Researcher: The target is an amidohydrolase from Megasphaera: MTAEPVIQEIWRLLQARREEMREHRRWLHQHAEISFQETETSRYIYEFYKKRNMPVKRQAHGNGMWVTIGGKNPGKHVALRADFDALPIQEETGLSFACTTGAMHACGHDAHTAYLMILAGCLWDTRERWNGTVRILHQPAEEMRRAERGR

The starting design is a 65-residue minibinder: RDRRVLATAWDEDGRLVAEISYDEEEGILRLHVYDDDGNPTLVAERPASDDHAELYLPMLDRLLA

The predicted pose of the binder on its target:
């Protein structure tokens, strides 16, 4: 029997968790347009990782966070970034679907963040099967810094 | 400015080995891989879509072996 490549296992796990991803995306969408809800969004994402015993860390003063996942052996480093207000895919293609039906015009940043949350979980669950380090970075929108929006 | 970096990978020496970027004008996602001399090779490109798996998983497959 040929062992399944780990990348195929990750893909299968992503597919199996499609509905969970859509639930996260819906929650993020519903809270993305409310000023001062960035703390709630940050807590939501943080709790997702904490409940899974994943090694999440938070900014001391701010709403950013990251999860660093180490595989079986040392190797290359990968950083994946979800910037809520800087993910332009949804804006430019209007017709692109974040997840499919019923959400054709959903914000692309919500979909990307939900995707990375689920991907991070899949990488965590399979970490004994790959080498290297993956870091998932979440940065909520920074609308309170309107004069210096570049970072 | 019209190009956003969504994913970056580097070796243990801190050298860039792969990058996923989004070209806002063309609406295209690109995966580049870099050799030891820093020369890029375009490995894949796709129109932007809801499903990012077509680029992220190939990138991870190359890097996490």
């Amino acid at each position: 029997m040929t062992a399944e490549p780990v990348i195929q296992e990750i893909w299968r796990l992503l597919q199996a968790r499609r509905e969970e991803m859509r639930e996260h995306r819906r929650w993020l969408h519903q809270h993305a347009e409310i000023s001062f809800q960035e703390t709630e969004t940050s807590r939501y994402i943080y709790e997702f990782y904490k409940k899974r015993n994943m090694p999440v860390k938070r900014q001391a003063h701010g709403n950013g966070m990251w999860v660093t996942i180490g595989g079986k052996n040392p190797g290359k480093h990968v950083a994946l970034r979800a910037d809520f207000d800087a993910l332009p895919i949804q804006e430019e293609t209007g017709l692109s679907f974040a997840c499919t039906t019923g959400a054709m015009h959903a914000c692309g940043h919500d979909a990307h963040t939900a995707y990375l949350m689920i991907l991070a979980g899949c990488l965590w669950d399979t970490r004994e099967r790959w080498n290297g380090t993956v870091r998932i970075l979440h940065q909520p929108a920074e609308e309170m810094r309107r004069a210096e929006r570049g970072r | 400015r019209d190009r956003r970096v969504l994913a970056t990978a580097w070796d243990e020496d801190g050298r860039l080995v792969a990058e996923i970027s989004y070209d806002e004008e063309e609406g295209i996602l690109r995966l580049h891989v870099y050799d030891d001399d820093g020369n890029p090779t375009l490995v894949a490109e796709r129109p932007a879509s809801d499903d990012h798996a077509e680029l992220y998983l190939p990138m991870l497959d190359r890097l996490l072996a």

Where do they meet?

Modeller: All structures and outcomes here are computed predictions, not measurements. The binder's first strand pairs with the target's backbone at His77, Ala79 and Arg81. Its helix lies against a largely hydrophobic target surface that includes Ile7, Trp11, Val78, Tyr115 and Leu119, and its tail reaches the target's Trp130 and Val134.

Researcher: Is changing the binder's Ala53 to Leu favourable?

Modeller: It is predicted to be neutral, so the starting design stays. On the helix, alanine only grazes the target's Tyr115, while leucine rests against that ring and the target's Trp11, Arg18 and Met21. The binder also adopts a different pose, and the added contact brings no net gain.

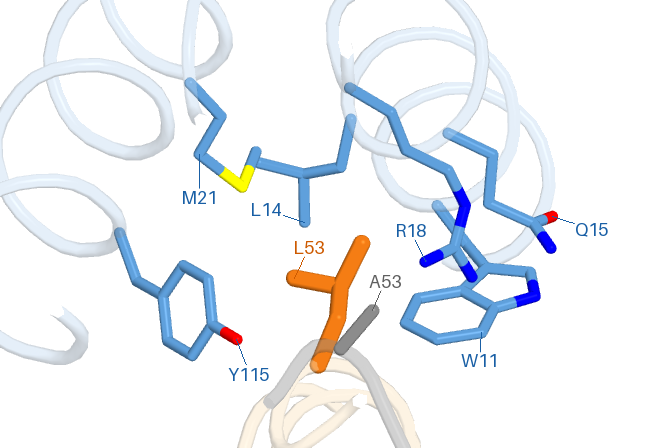
Ala53 to Leu, with the old binder laid onto the new pose, the old side chain gray, the new one orange, and target residues including Trp11, Arg18, Met21 and Tyr115 blue. The close-ups each come from a single predicted structure, whose polar contacts are dashed; a bond that most other predictions lack is treated as absent in the text.

Researcher: How would Ala9 to Arg change engagement with the target?

Modeller: It weakens predicted engagement. This first-strand residue still touches the target's Val78, but now puts a positive charge beside the target's Lys76, which may repel it. The pose shifts, and the binder's Trp10 and Glu12 lose their packing, although new contacts form earlier in the strand.

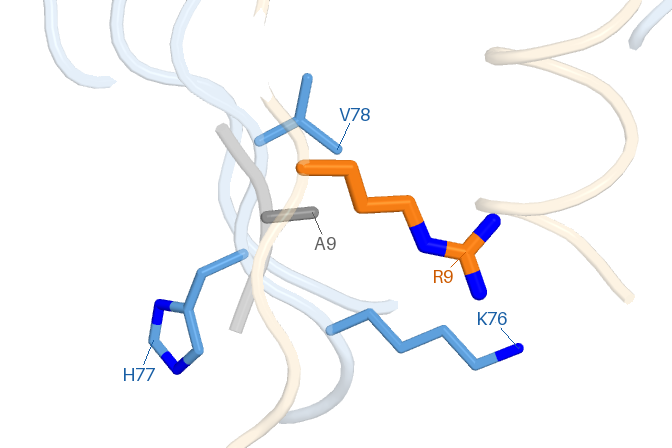
Ala9 to Arg beside target Lys76, His77 and Val78.

Researcher: What does Arg4 to Glu do to binding?

Modeller: It strengthens predicted binding and is carried forward. Arginine, early in the first strand, lies against the target's Pro88. Glutamate instead forms a salt bridge with the target's Arg81, which seems to outweigh the like charge of nearby target Asp83. As the pose shifts, the binder also gains a backbone hydrogen bond from Val5 to target Arg81 and a salt bridge from Asp50 to target Arg25.

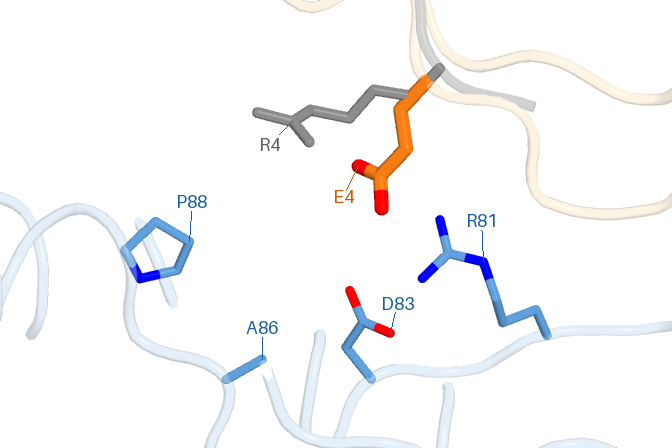
Arg4 to Glu with target Arg81, Asp83 and Pro88.

Researcher: Does Tyr56 to Gly improve binding?

Modeller: No, predicted binding is far worse. This helix tyrosine hydrogen-bonds to the target's His112 and nestles against its Tyr115, Leu116 and Leu119. Glycine hardly reaches Tyr115, probably leaving a gap, and its flexibility may loosen the helix.

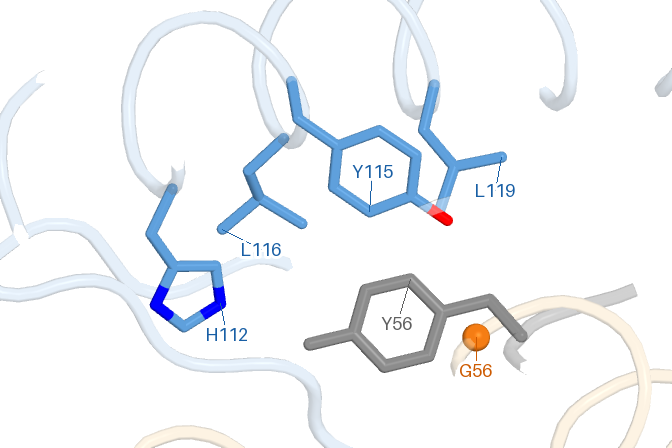
Tyr56 to Gly facing target His112, Tyr115, Leu116 and Leu119.

Researcher: Is Leu64 to Arg a favourable change?

Modeller: No, it is predicted to be highly unfavourable. In the binder's tail, leucine sits against the target's Trp130 and Val134 and makes a backbone hydrogen bond with its Asn131. Arginine loses all of that and merely brushes target Ile7. A long, charged side chain probably suits this greasy patch poorly.

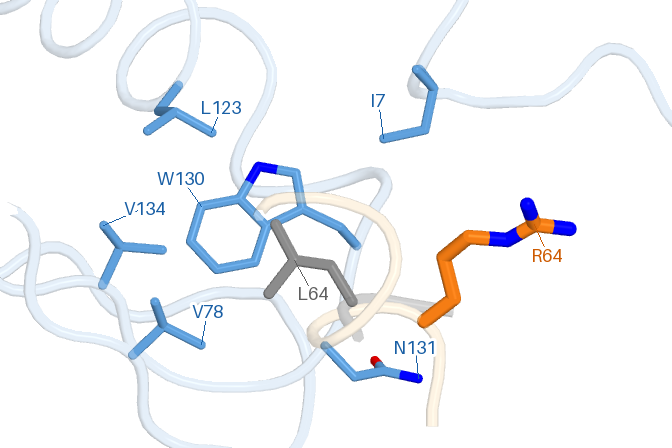
Leu64 to Arg with target Ile7, Trp130, Asn131 and Val134.

Researcher: How would Ala9 to Leu together with Leu63 to Tyr affect engagement?

Modeller: They greatly weaken modelled engagement. Binder position 9 still meets target Val78, and position 63, at the helix end, still meets target Lys76 and Val78. The pose shifts, however, and the binder's Leu64 leaves target Val134. Two larger side chains may crowd the same spot, but this step cannot separate their effects.

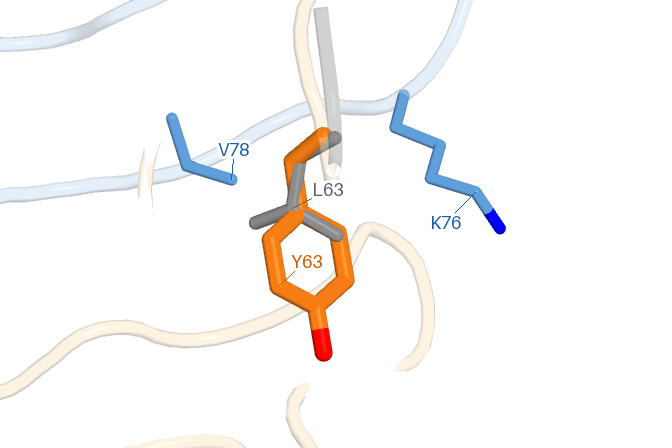
Leu63 to Tyr beside target Lys76 and Val78.

Researcher: What do Val17 to Ala and Tyr22 to His do?

Modeller: Predicted binding holds steady, and neither is kept. Both lie on the binder's second strand. Alanine touches the target's Lys76 as valine does, and neither side chain at position 22 has a lasting contact. The binder's Asp50 loses its salt bridge in a shifted pose, with no evident net cost.

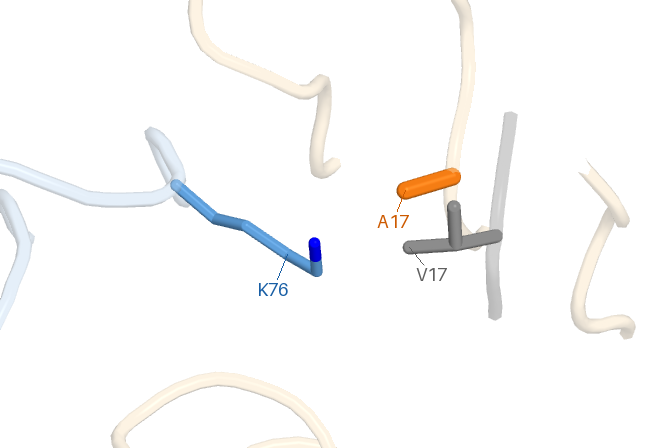
Val17 to Ala next to target Lys76.

Researcher: Do Ala53 to His and Tyr56 to Ile improve binding?

Modeller: Yes, predicted binding improves, and both join the best design so far. Histidine keeps the contact with target Tyr115 that alanine makes in the current pose. Isoleucine gives up tyrosine's hydrogen bond to target His112 and lies against target Leu80 and Tyr115. The binder's Asp50 salt bridge and His52 contact with target His112 also drop out. Hydrophobic bulk at position 56 may matter more than the hydrogen bond, though neither change can take the credit alone.

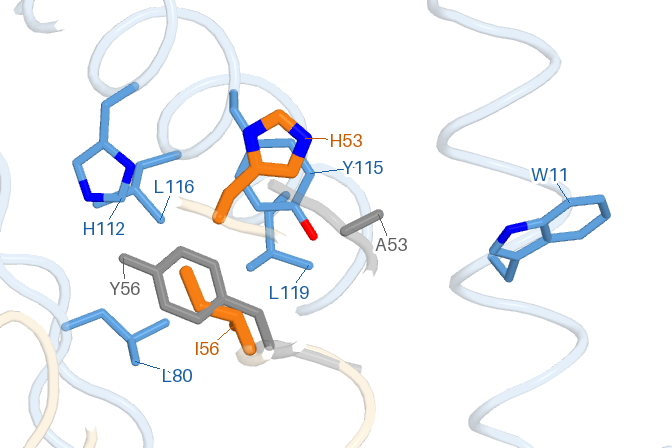
Tyr56 to Ile and Ala53 to His with target Leu80, His112 and Tyr115.

Researcher: Could you say whether Leu64 to Ser is favourable?

Modeller: It is unfavourable in the prediction. Serine holds no lasting contact where leucine meets the target's Trp130 and Val134, and binder residues 64 and 65 both lose their hydrogen bonds to target Asn131. A small polar side chain seems unable to anchor the tail.

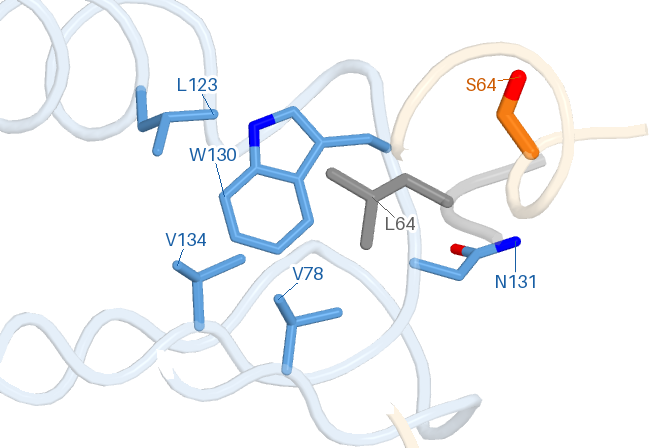
Leu64 to Ser near target Trp130, Asn131 and Val134.

Researcher: How would Leu63 to Tyr alone change engagement?

Modeller: It strengthens predicted engagement and is kept. Leucine touches the target's Lys76 and Val78, tyrosine only Lys76, and the binder's Ala9 and Val17 lose contacts too. An aromatic ring can lie favourably along a lysine, but the contacts do not clearly explain the gain. The earlier pairing may have suffered from Leu9, although the helix has also changed since then.

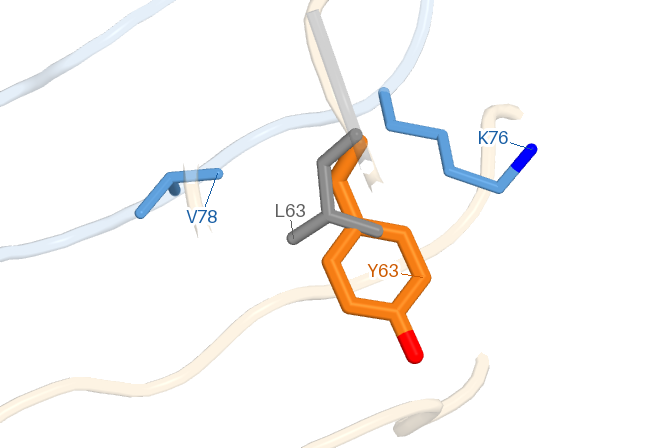
Leu63 to Tyr with target Lys76 and Val78.

Researcher: What does Leu64 to Tyr do to binding?

Modeller: It sharply weakens predicted binding. Tyrosine touches the target's Val78 and Trp130 and hydrogen-bonds to the backbone of its Lys76, but loses leucine's hold on target Val134 and Asn131. Farther off, the binder's Asp51 loses its contacts with target Ala111 and His112. The larger ring apparently cannot sit as leucine does.

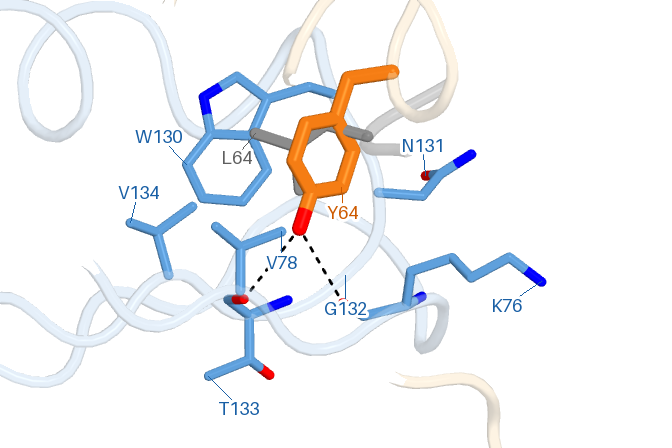
Leu64 to Tyr among target Lys76, Val78, Trp130 and Val134.

Researcher: Does Leu64 to Phe improve binding?

Modeller: No, computed binding is far worse. Phenylalanine retains leucine's contacts and adds the target's Leu123. However, the binder's Leu60 comes away from target Leu119 and Leu123, and binder Asp51 loses its hydrogen bond. The ring may make room for itself at its neighbour's expense, suggesting that shape matters here as well as hydrophobicity.

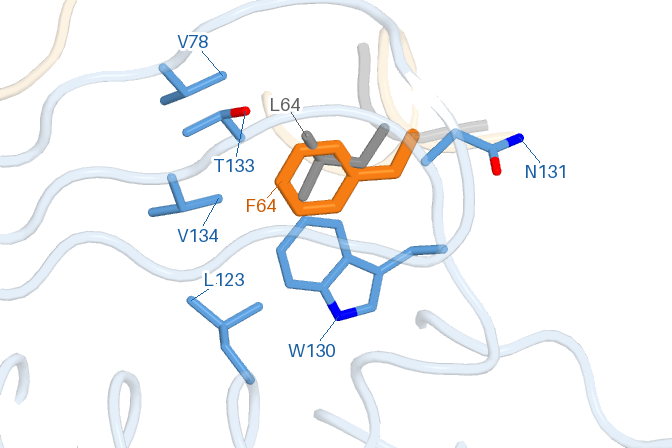
Leu64 to Phe among target Leu123, Trp130 and Val134.

Researcher: Are Asp11 to His and Asp50 to Asn favourable together?

Modeller: No, the pair is predicted to be unfavourable. Both are in binder loops. Position 11 only skims the target's Lys76 and His77 either way. Asp50 again has its salt bridge to target Arg25 in the best design so far, and uncharged asparagine loses it. That is a plausible cause, though it is not isolated.

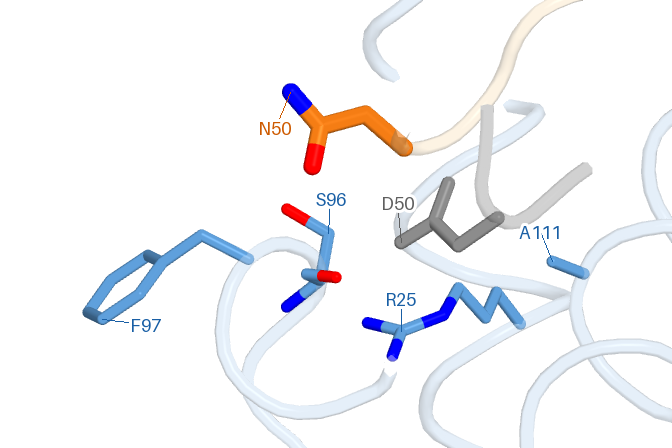
Asp50 to Asn near target Arg25 and Ala111.

Researcher: How would Asp50 to Glu change engagement?

Modeller: Modelled engagement is about the same, so aspartate stays. Glutamate preserves the salt bridge with the target's Arg25 and adds some packing against it. Either length seems able to deliver the negative charge.

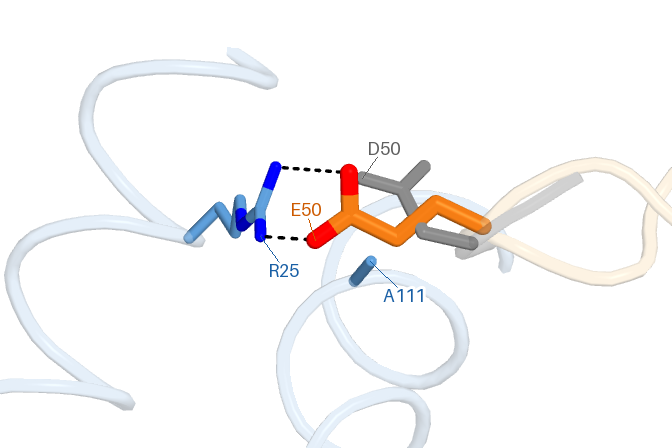
Asp50 to Glu near target Arg25 and Ala111.

Researcher: What does Tyr63 to Ala do to binding?

Modeller: It weakens predicted binding. Tyrosine rests on the target's Lys76, which alanine scarcely reaches. The binder's Asp51 also loses its contacts, and its Leu60 leaves target Leu123. This fits the idea that the ring helps seat the end of the helix.

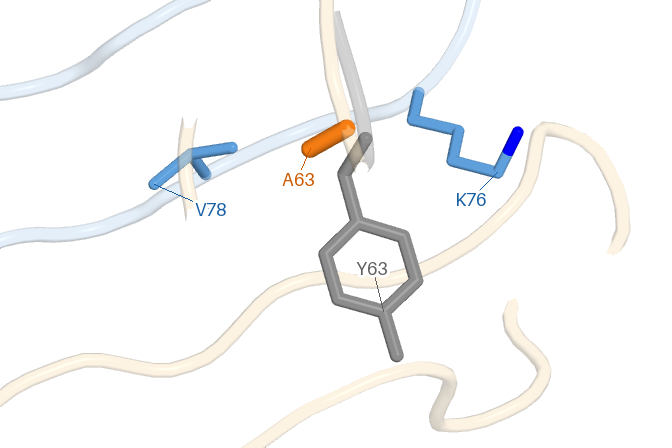
Tyr63 to Ala beside target Lys76 and Val78.

Researcher: Does Asp61 to Pro improve binding?

Modeller: No, it is expected to make binding much worse. Both residues touch the target's Ile7, so that contact does not explain it. Proline lacks the backbone hydrogen that a helix uses for bonding and probably distorts this one. The binder's Asp51 also comes away from target Ala111 and His112.

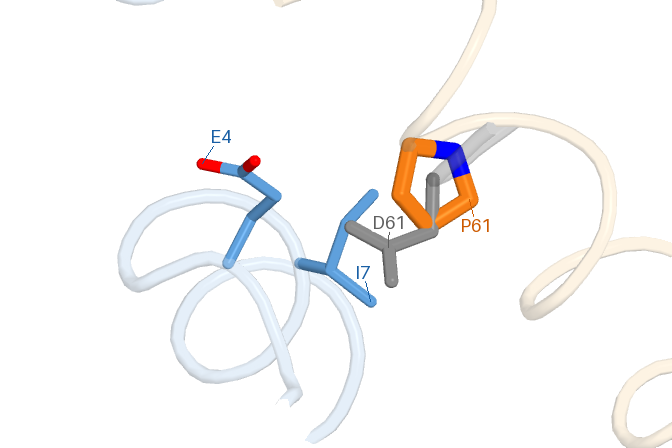
Asp61 to Pro with the target's Glu4 and Ile7.

Researcher: Is Ala7 to Gly with His52 to Trp favourable?

Modeller: No, the prediction is unfavourable. Binder position 7 stays in faint contact with target Ala79 and Leu80, and loop position 52 stays against target His112. The losses are elsewhere, at the binder's Asp51 and between its Trp10 and target Ala79. Glycine could loosen the strand, or tryptophan could crowd the loop.

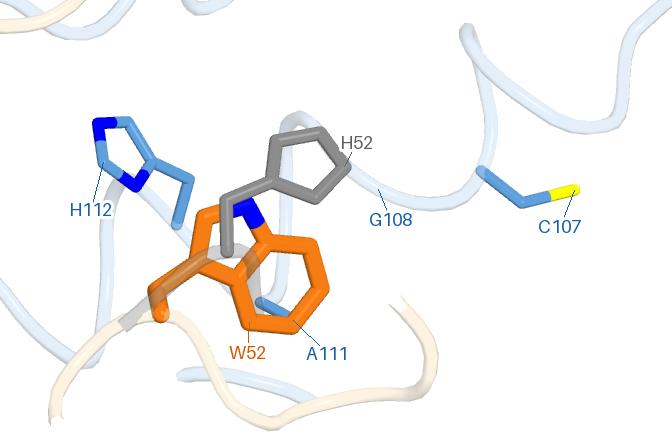
His52 to Trp near target Cys107, Gly108, Ala111 and His112.

Researcher: How would Glu12 to Arg and His53 to Phe change engagement?

Modeller: They weaken predicted engagement. Loop position 12 still touches the target's Gly75, and helix position 53 the target's Tyr115. The binder's Ile56 loses that tyrosine, while its Glu24 gains a contact with target His105. Phenylalanine may compete with Ile56 for space, but the charge reversal could also contribute.

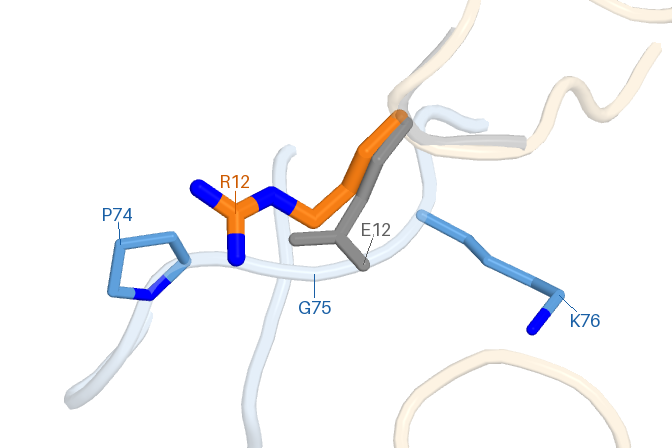
Glu12 to Arg beside target Pro74, Gly75 and Lys76.

Researcher: What do Glu4 to Asp and His52 to Glu do?

Modeller: They weaken predicted binding. The shorter aspartate hardly reaches the target's Arg81, and the salt bridge disappears. Glutamate at 52 stays against target His112 and adds a hydrogen bond, but neighbouring binder Asp51 loses its contacts. A new salt bridge from binder Glu12 to target Lys76 does not compensate. Lost reach at position 4 is a likely factor, though either change could be responsible.

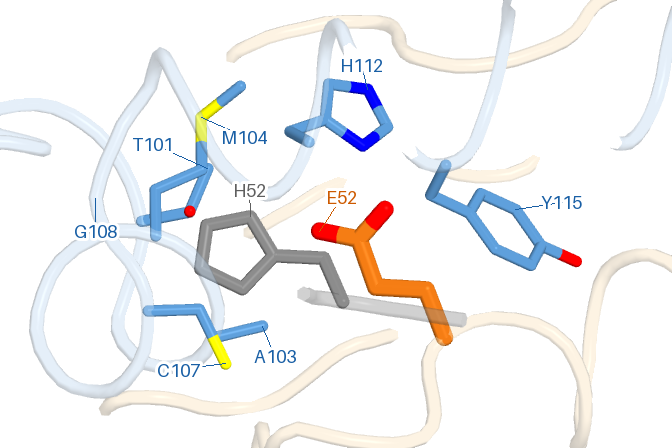
His52 to Glu with target Cys107, Gly108, His112 and Tyr115.

Researcher: Which design is best overall?

Modeller: It carries Arg4 to Glu, Ala53 to His, Tyr56 to Ile and Leu63 to Tyr. Its predicted binding is far better than the starting design's, and its interface is modelled with confidence.

Its sequence is: RDREVLATAWDEDGRLVAEISYDEEEGILRLHVYDDDGNPTLVAERPASDDHHELILPMLDRYLA

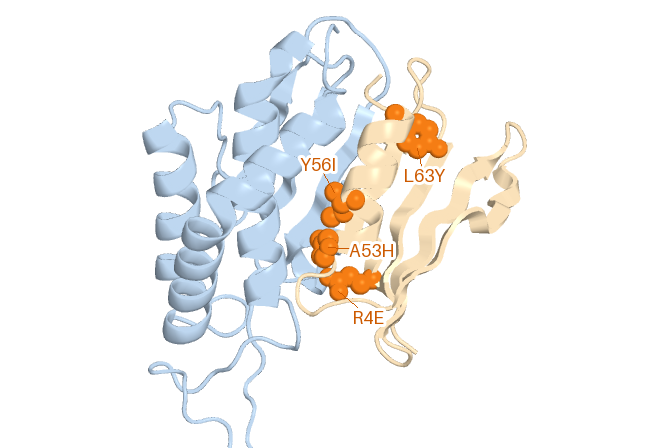
The whole final complex, with the target pale blue, the binder pale orange and side chains that differ from the start as orange spheres.

Researcher: What does this target want from a binder?

Modeller: The predictions favour a strand paired with the target's backbone from His77 to Arg81, beside a helix whose Ile56, Leu57 and Leu60 cover the hydrophobic surface. On the binder, they favour glutamate at 4 to reach target Arg81, isoleucine at 56 together with histidine at 53 against target Tyr115, and tyrosine at 63 against target Lys76. Either acidic residue serves at 50, opposite target Arg25, although that salt bridge comes and goes. At 64, leucine against target Trp130 and Val134 outperforms arginine, serine, tyrosine and phenylalanine.

They argue against glycine at 56, proline at 61 and alanine at 63, and probably against bulk at 9. Extra contacts alone are a poor guide, since a side chain can gain them while its neighbours lose theirs.